The surface this nanobody covers is a mostly helical patch of a YbgA family protein from an Erysipelotrichaceae bacterium, where leucine and isoleucine side chains lie among glutamates and neighboring loops. Nothing here is measured: all structures and binding effects are computational predictions.

Target sequence: MAIKEEALILSLEKKWAELKYEILEKDPAIYQKIRTLLKDKAHPDEDKFNTLILEALSQEDQAGRQLNALHHVWGYFKNIATQEEKAEFEHKLHLWDLHQIKLIELKQVLYTLALKYKVDYLLNSSYFKNQI

Starting binder: QVQLQESGGGLVQAGGSLRLSCAASGTTFNILATGWYRQAPGKEREFVATIAFNGKINYADSVKGRFTISRDNAKNTVYLQMNSLKPEDTAVYYCAVLRLLGGSIVSRRRYWGQGTQVTVSS

Here is the predicted structure of the unmutated complex.
């Protein structure tokens, strides 16, 4: 395998690890397409990867997709969070559903949990970094 | 930077038509999507229509079938054809672009025009 192809595979996988929850929030179908694309480690396709990322990021927000991503990220804490932390997340989720708080406030609850429980995968995720 | 100029607003009777234009100038590369949003007095700004870099189009349910978004890439201009206008379409209409910031495939920012008034009388 050429050095360029090996470096490209690793680069795409690193980018994907950082992007996957943001992409899931934008478009679950594109999320699955990227997962399938990266299964072929011998034939990395950077152009298709980048095009799929841009297609997902161009989409308008959809509350159902946002909720789905929130629950996936909450999954990291479901079995380790205290009762008080569970209650805080559920309370903020309810307020968000009623349009009384913005999504960023709910994501801040999750980010605080990632810091407390030292979940580096989430701390490095673009899910918490980009605001529109 | 990118600059957006809306035009084509005005006063029209219910059932009438208007065509809005949004001309982009300045730094116009790396635009992921261009769209139209509107804000009626006392209400929050709401989504109307978008056209993405790959040609995918989305409409708010309230305008589907009546409004058509289109793009002329040679002129860096996006259009909103508004037919069968209703008094509830009265609002300031804003053009916006979602643009990638340099050096990143994830960092992006929305830029807004000044808006154009559309008034639909009964």
């Amino acid at each position: 395998m050429a050095i360029k192809e090996e470096a490209l595979i690793l680069s795409l996988e690193k980018k994907w690890a950082e992007l996957k929850y943001e992409i899931l929030e934008k478009d679950p179908a594109i999320y699955q397409k990227i997962r399938t694309l990266l299964k072929d480690k011998a034939h990395p396709d950077e152009d298709k990867f980048n095009t799929l990322i841009l297609e997902a990021l161009s989409q308008e927000d959809q509350a159902g997709r946002q909720l789905n991503a929130l629950h996936h990220v909450w999954g990291y804490f479901k079995n380790i969070a205290t009762q008080e932390e569970k209650a805080e997340f559920e309370h903020k989720l309810h307020l968000w559903d009623l349009h009384q708080i913005k999504l960023i406030e709910l994501k801040q609850v999750l980010y605080t949990l990632a810091l407390k429980y030292k979940v580096d995968y989430l701390l490095n995720s673009s899910y918490f970094k980009n605001q529109i | 930077q990118v600059q957006l100029q809306e035009s084509g607003g005005g006063l029209v009777q219910a059932g009438g038509s208007l065509r809005l234009s949004c001309a982009a100038s300045g730094t116009t590369f790396n635009i992921l999507a261009t769209g139209w949003y509107r804000q009626a007095p006392g209400k929050e700004r709401e989504f109307v229509a978008t056209i993405a870099f790959n040609g995918k189009i989305n409409y708010a349910d309230s305008v589907k079938g009546r409004f058509t978004i289109s793009r002329d890439n040679a002129k860096n201009t996006v259009y909103l054809q508004m037919n069968s206008l209703k008094p509830e379409d009265t609002a300031v209409y804003y053009c916006a672009v979602l643009r990638l910031l340099g050096g990143s495939i994830v960092s992006r920012r929305r830029y807004w025009g000044q808006g154009t008034q559309v008034t639909v009388s009964s």

Numbering runs sequentially along each chain, not by an antibody scheme. At the start, binder L32, F53 and L100 gather around target L54, while binder I105 and V106 rest on target I53 and L19. Binder R108 forms a salt bridge with target E22. Target E60 takes a hydrogen bond from binder Y37 and a salt bridge from binder R110.

L to M at position 32 with L to P at position 100: likely a far poorer binder than the starting design. Both leucines, in CDR1 and CDR3, lie against target L54, and the mutant has no reliable placement. Proline may distort CDR3, but its effect cannot be separated from methionine's.

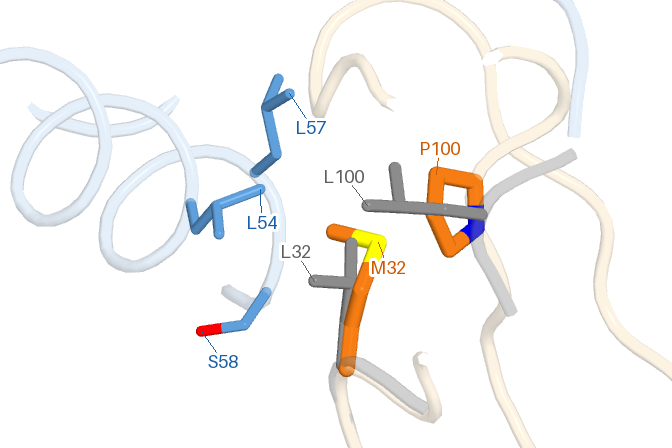
M32 and P100 laid onto the earlier pose near target L54, L57 and S58, with old side chains gray, new ones orange and target residues blue. Throughout, dashed lines are the polar contacts of just the one model drawn; the description keeps to bonds found in a majority of the models.

Carrying F to L at position 53 and N to D at position 54, the binder is predicted to bind far more weakly than the starting design. In CDR2, F53 covers target L54 and E55, and N54 grazes that glutamate. The mutant's contacts are uncertain, so the lost ring and the added negative charge are both plausible causes.

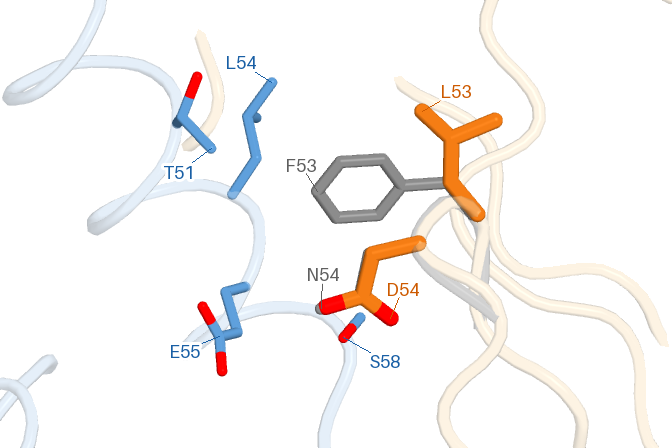
Binder L53 and D54 laid onto the earlier pose beside target T51, L54, E55 and S58.

The mutant with I to F at position 105 is predicted to be affinity-enhancing. Where isoleucine meets only target I53, this CDR3 ring reaches target L19, N50, I53 and L54. Filling that largely hydrophobic patch seems to outweigh the packing lost by binder T50, L100 and V106. This becomes the best design so far.

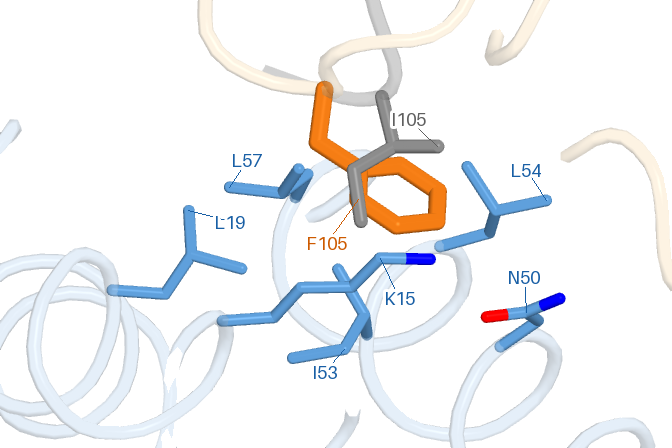
I to F at position 105, among target L19, N50, I53 and L54.

F to I at position 53 with F to Y at position 105 is likely very detrimental to binding, relative to the best design so far. Both phenylalanines contact target L54, and without them no dependable complex emerges. Isoleucine offers less flat surface and tyrosine's hydroxyl may be costly to bury, though neither is tested alone.

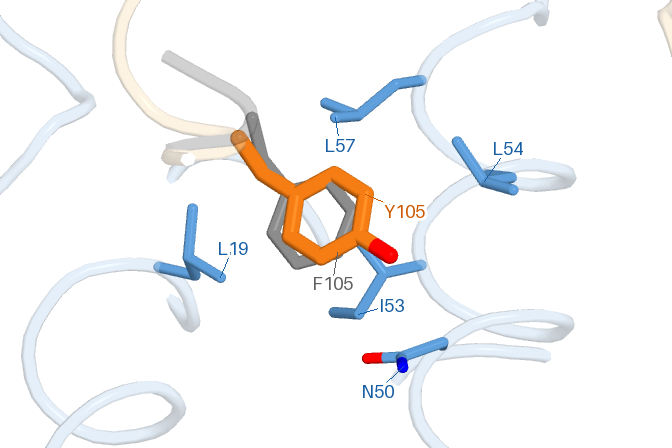
F to Y at position 105, with target L19, N50, I53, L54 and L57.

With A to L at position 33 and N to T at position 54, the modelled complex seems more loosely bound. In CDR1, L33 presses on target S58, which alanine only brushes, while binder T54 loses asparagine's faint contact with target E55. These small changes do not clearly explain the decline, and both edits are dropped.

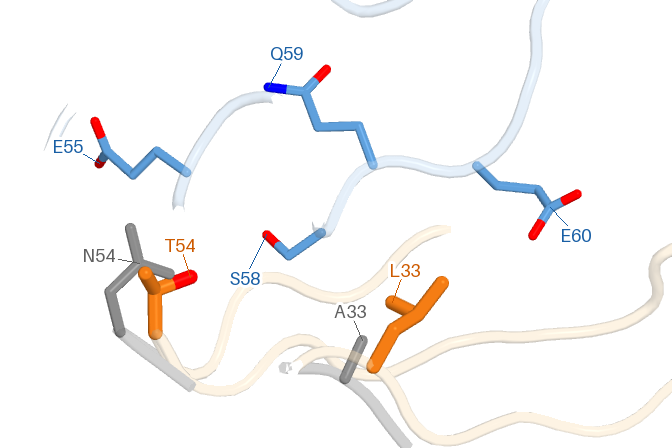
Binder L33 and T54 near target E55, S58, Q59 and E60.

A to V at position 33: essentially no predicted effect on binding. Valine, like alanine, only skims target S58, although binder T50 regains its contact with target E60. The best design so far keeps alanine.

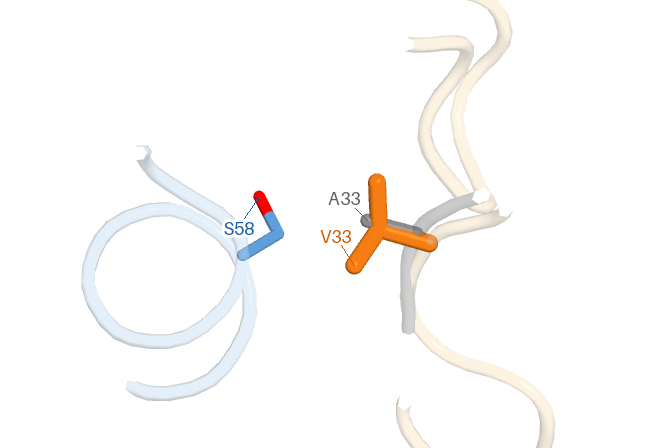
A to V at position 33, beside target S58.

L to F at position 32: likely a much poorer binder than the best design so far. Binder L32 sits lightly against target L54, L57 and S58, and the mutant finds no convincing position on the target. Light contact evidently need not mean there is room for a rigid ring.

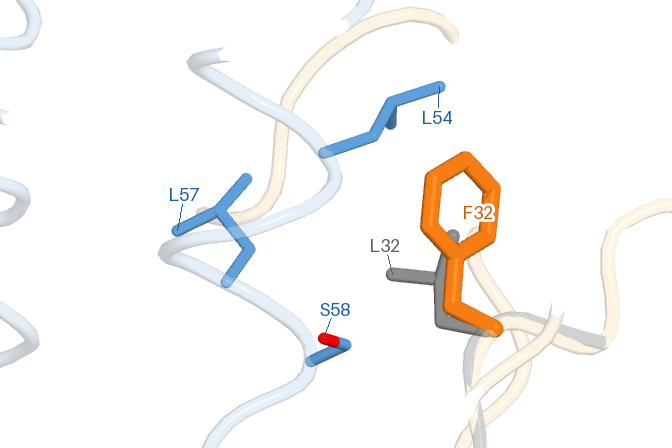
Binder F32 laid onto the earlier pose, facing target L54, L57 and S58.

Carrying L to V at position 32, A to V at position 33 and I to L at position 57, the binder forms a far weaker predicted interaction. The two original CDR1 residues touch the target lightly, and binder I57 in CDR2 makes no lasting contact. The mutant cannot be placed reliably, leaving the cost of these conservative edits unexplained. The set is discarded.

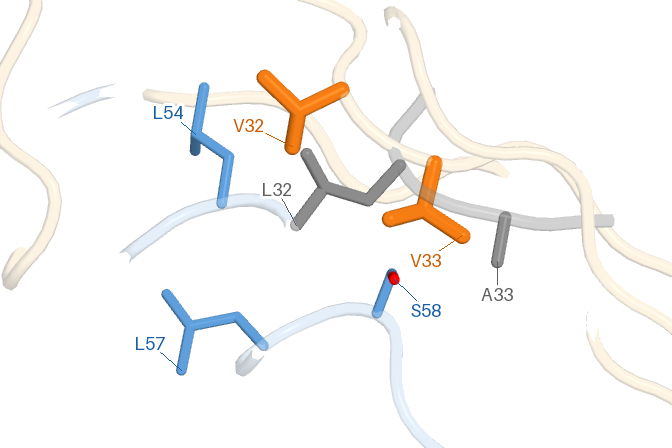
Binder V32 and V33 near target L54, L57 and S58.

The mutant with F to N at position 53 is predicted to be strongly affinity-lowering. The ring spans target L54, E55 and S58, whereas asparagine yields no trustworthy arrangement. This lone edit suggests that a small polar amide cannot replace the broad nonpolar face over target L54. F53 stays.

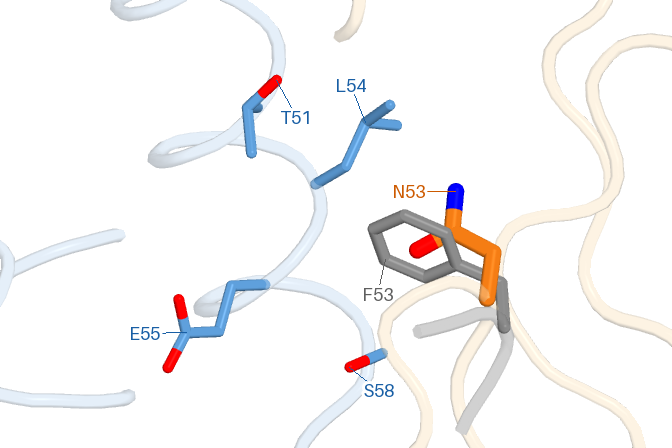
F to N at position 53, with target T51, L54, E55 and S58.

Combining L to V at position 32, S to N at position 107 and R to K at position 108 is likely beneficial for binding. Binder V32 settles on target L57 and S58, which leucine only grazes. In CDR3, N107 brushes target N130 where serine has no steady partner, and K108 preserves arginine's salt bridge to target E22 and its packing on target L57. Binder A33 gains packing on target S58 as binder F53 loses it, and binder F105 extends to target L57. The fit seems closer, though no single edit can be credited. All three are carried forward.

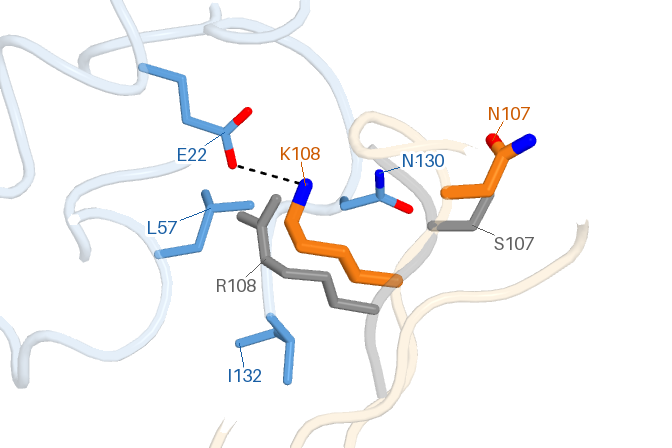
Binder K108 and N107 with target E22, L57, N130 and I132.

With N to D at position 54 and F to L at position 105, the modelled complex seems far more loosely bound. Binder D54 puts a negative charge near target E55, in place of a neutral amide. Binder L105 keeps target L19 and I53 and adds F49, but gives up N50, L54 and L57. Repulsion and reduced coverage may both contribute, despite binder V106 returning to target L19. Neither edit is kept.

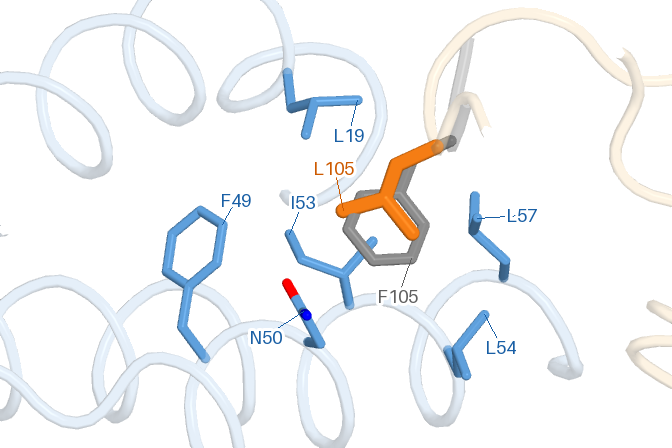
F to L at position 105, among target L19, F49, N50, I53, L54 and L57.

I to L at position 57 with N to R at position 58: predicted to be favorable. Binder position 57 has no steady target contact either way. Binder N58 hardly reaches target Q59, while the longer arginine lies along it and hydrogen-bonds to target S58. The contacts point to arginine, although it is not tested alone. Both CDR2 edits join the best design so far.

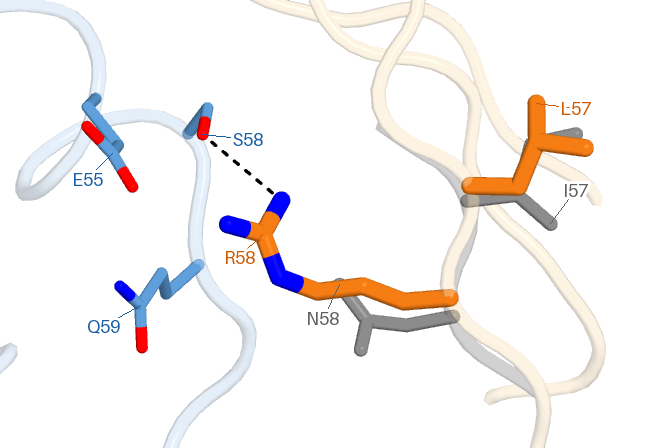
Binder R58 and L57 near target E55, S58 and Q59.

F to Y at position 53, R to L at position 58 and K to Y at position 108: likely a poorer binder than the best design so far. Binder Y53 hydrogen-bonds to target D47 and N50 but leaves T51 and E55. Binder L58 trades arginine's contacts for packing on target E55, and binder Y108 replaces the salt bridge to target E22 with a hydrogen bond while also engaging target N130. The pose shifts, pairing framework R45 with target E60 and costing binder V32 and A33 their packing. The new polar contacts apparently do not repay the losses, and the mutant is set aside.

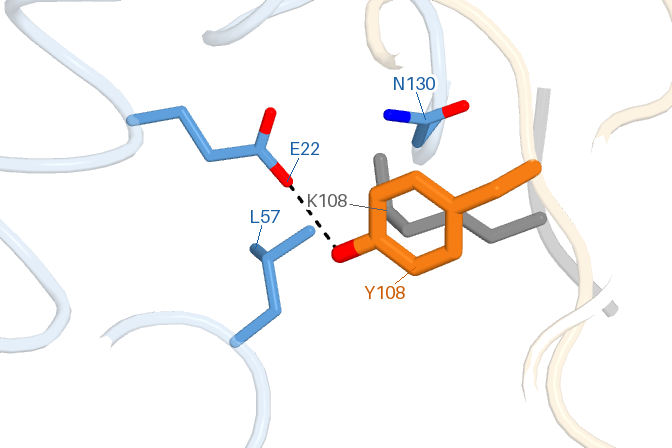
K to Y at position 108, with target E22, L57 and N130.

Carrying R to S at position 110, the binder is expected to bind far more weakly than the best design so far. This CDR3 arginine now only grazes target E60, yet serine leaves the binder without a credible placement. Direct contact does not explain so large a loss; arginine may complement the acidic surface or support the loop. It is retained.

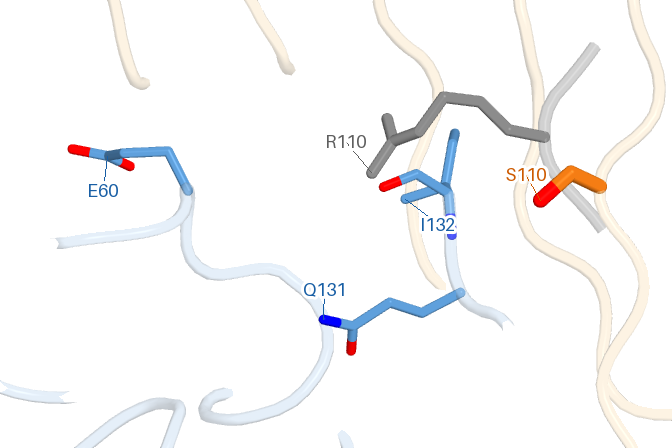
R to S at position 110, near target E60, Q131 and I132.

The mutant with A to V at position 33, made on the current background, is predicted to be affinity-enhancing and is kept. Both side chains rest on target S58, so the contacts show no obvious cause. The same edit is neutral earlier, when position 33 only skims that serine, so the extra methyl groups may help only once CDR1 sits closer.

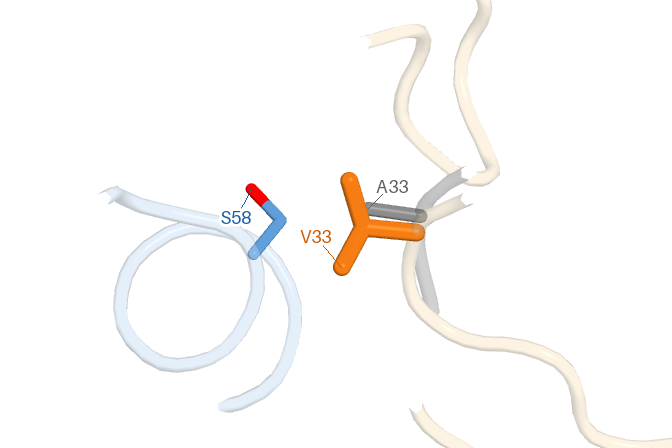
A to V at position 33, next to target S58.

F to I at position 53 with N to I at position 107 is likely highly detrimental to binding. Binder F53 covers target L54 and E55, binder N107 lightly touches target N130, and the mutant has no well-defined position. Losing the ring fits the other results at position 53, though the second edit may also matter. Both are rejected.

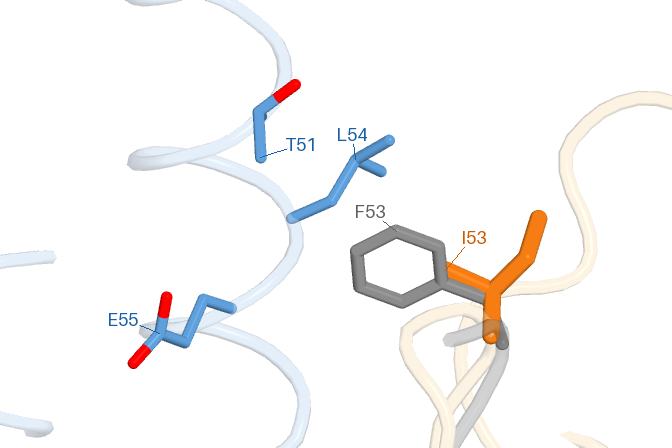
F to I at position 53, with target T51, L54 and E55.

The best design overall carries V32, V33, L57, R58, F105, N107 and K108. It is predicted to bind far better than the start, with a confidently modelled interface.

Final binder: QVQLQESGGGLVQAGGSLRLSCAASGTTFNIVVTGWYRQAPGKEREFVATIAFNGKLRYADSVKGRFTISRDNAKNTVYLQMNSLKPEDTAVYYCAVLRLLGGSFVNKRRYWGQGTQVTVSS

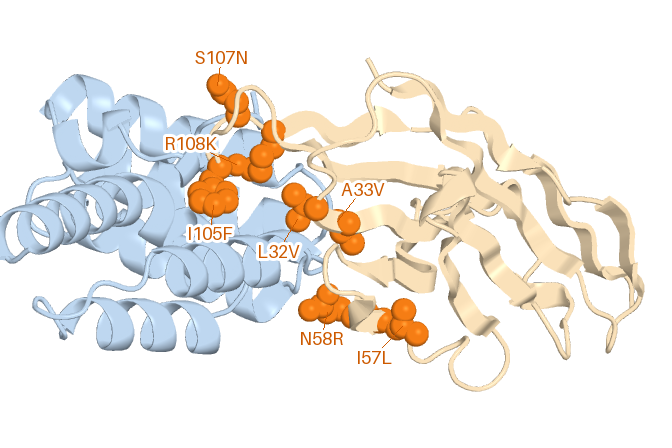
The whole final complex, with the target pale blue, the binder pale orange and side chains that differ from the start as orange spheres.

The predictions favor two phenylalanines on the target's hydrophobic patch: binder F53 over target L54 and E55, and binder F105 across target L19, N50, I53, L54 and L57. Beside them, compact valines at binder positions 32 and 33 fit against target S58. Their value depends on context, since binder V32, V33 and L57 fare badly together in an earlier background yet all appear in the final design.

Around the acidic rim, the predictions favor positive side chains: binder K108 pairs with target E22, binder K56 pairs with target E55, and binder R110 matters despite little direct contact. Binder R58 engages target S58 and Q59, framework Y37 and F47 hold target E60, and binder V106 makes a backbone hydrogen bond to target N130.

The clearest things to avoid are a small polar residue at binder position 53, a bulky ring at 32 and serine in place of R110. Other replacements of either phenylalanine, proline at 100 and an aspartate facing target E55 are also disfavored, though these are tested only alongside other edits.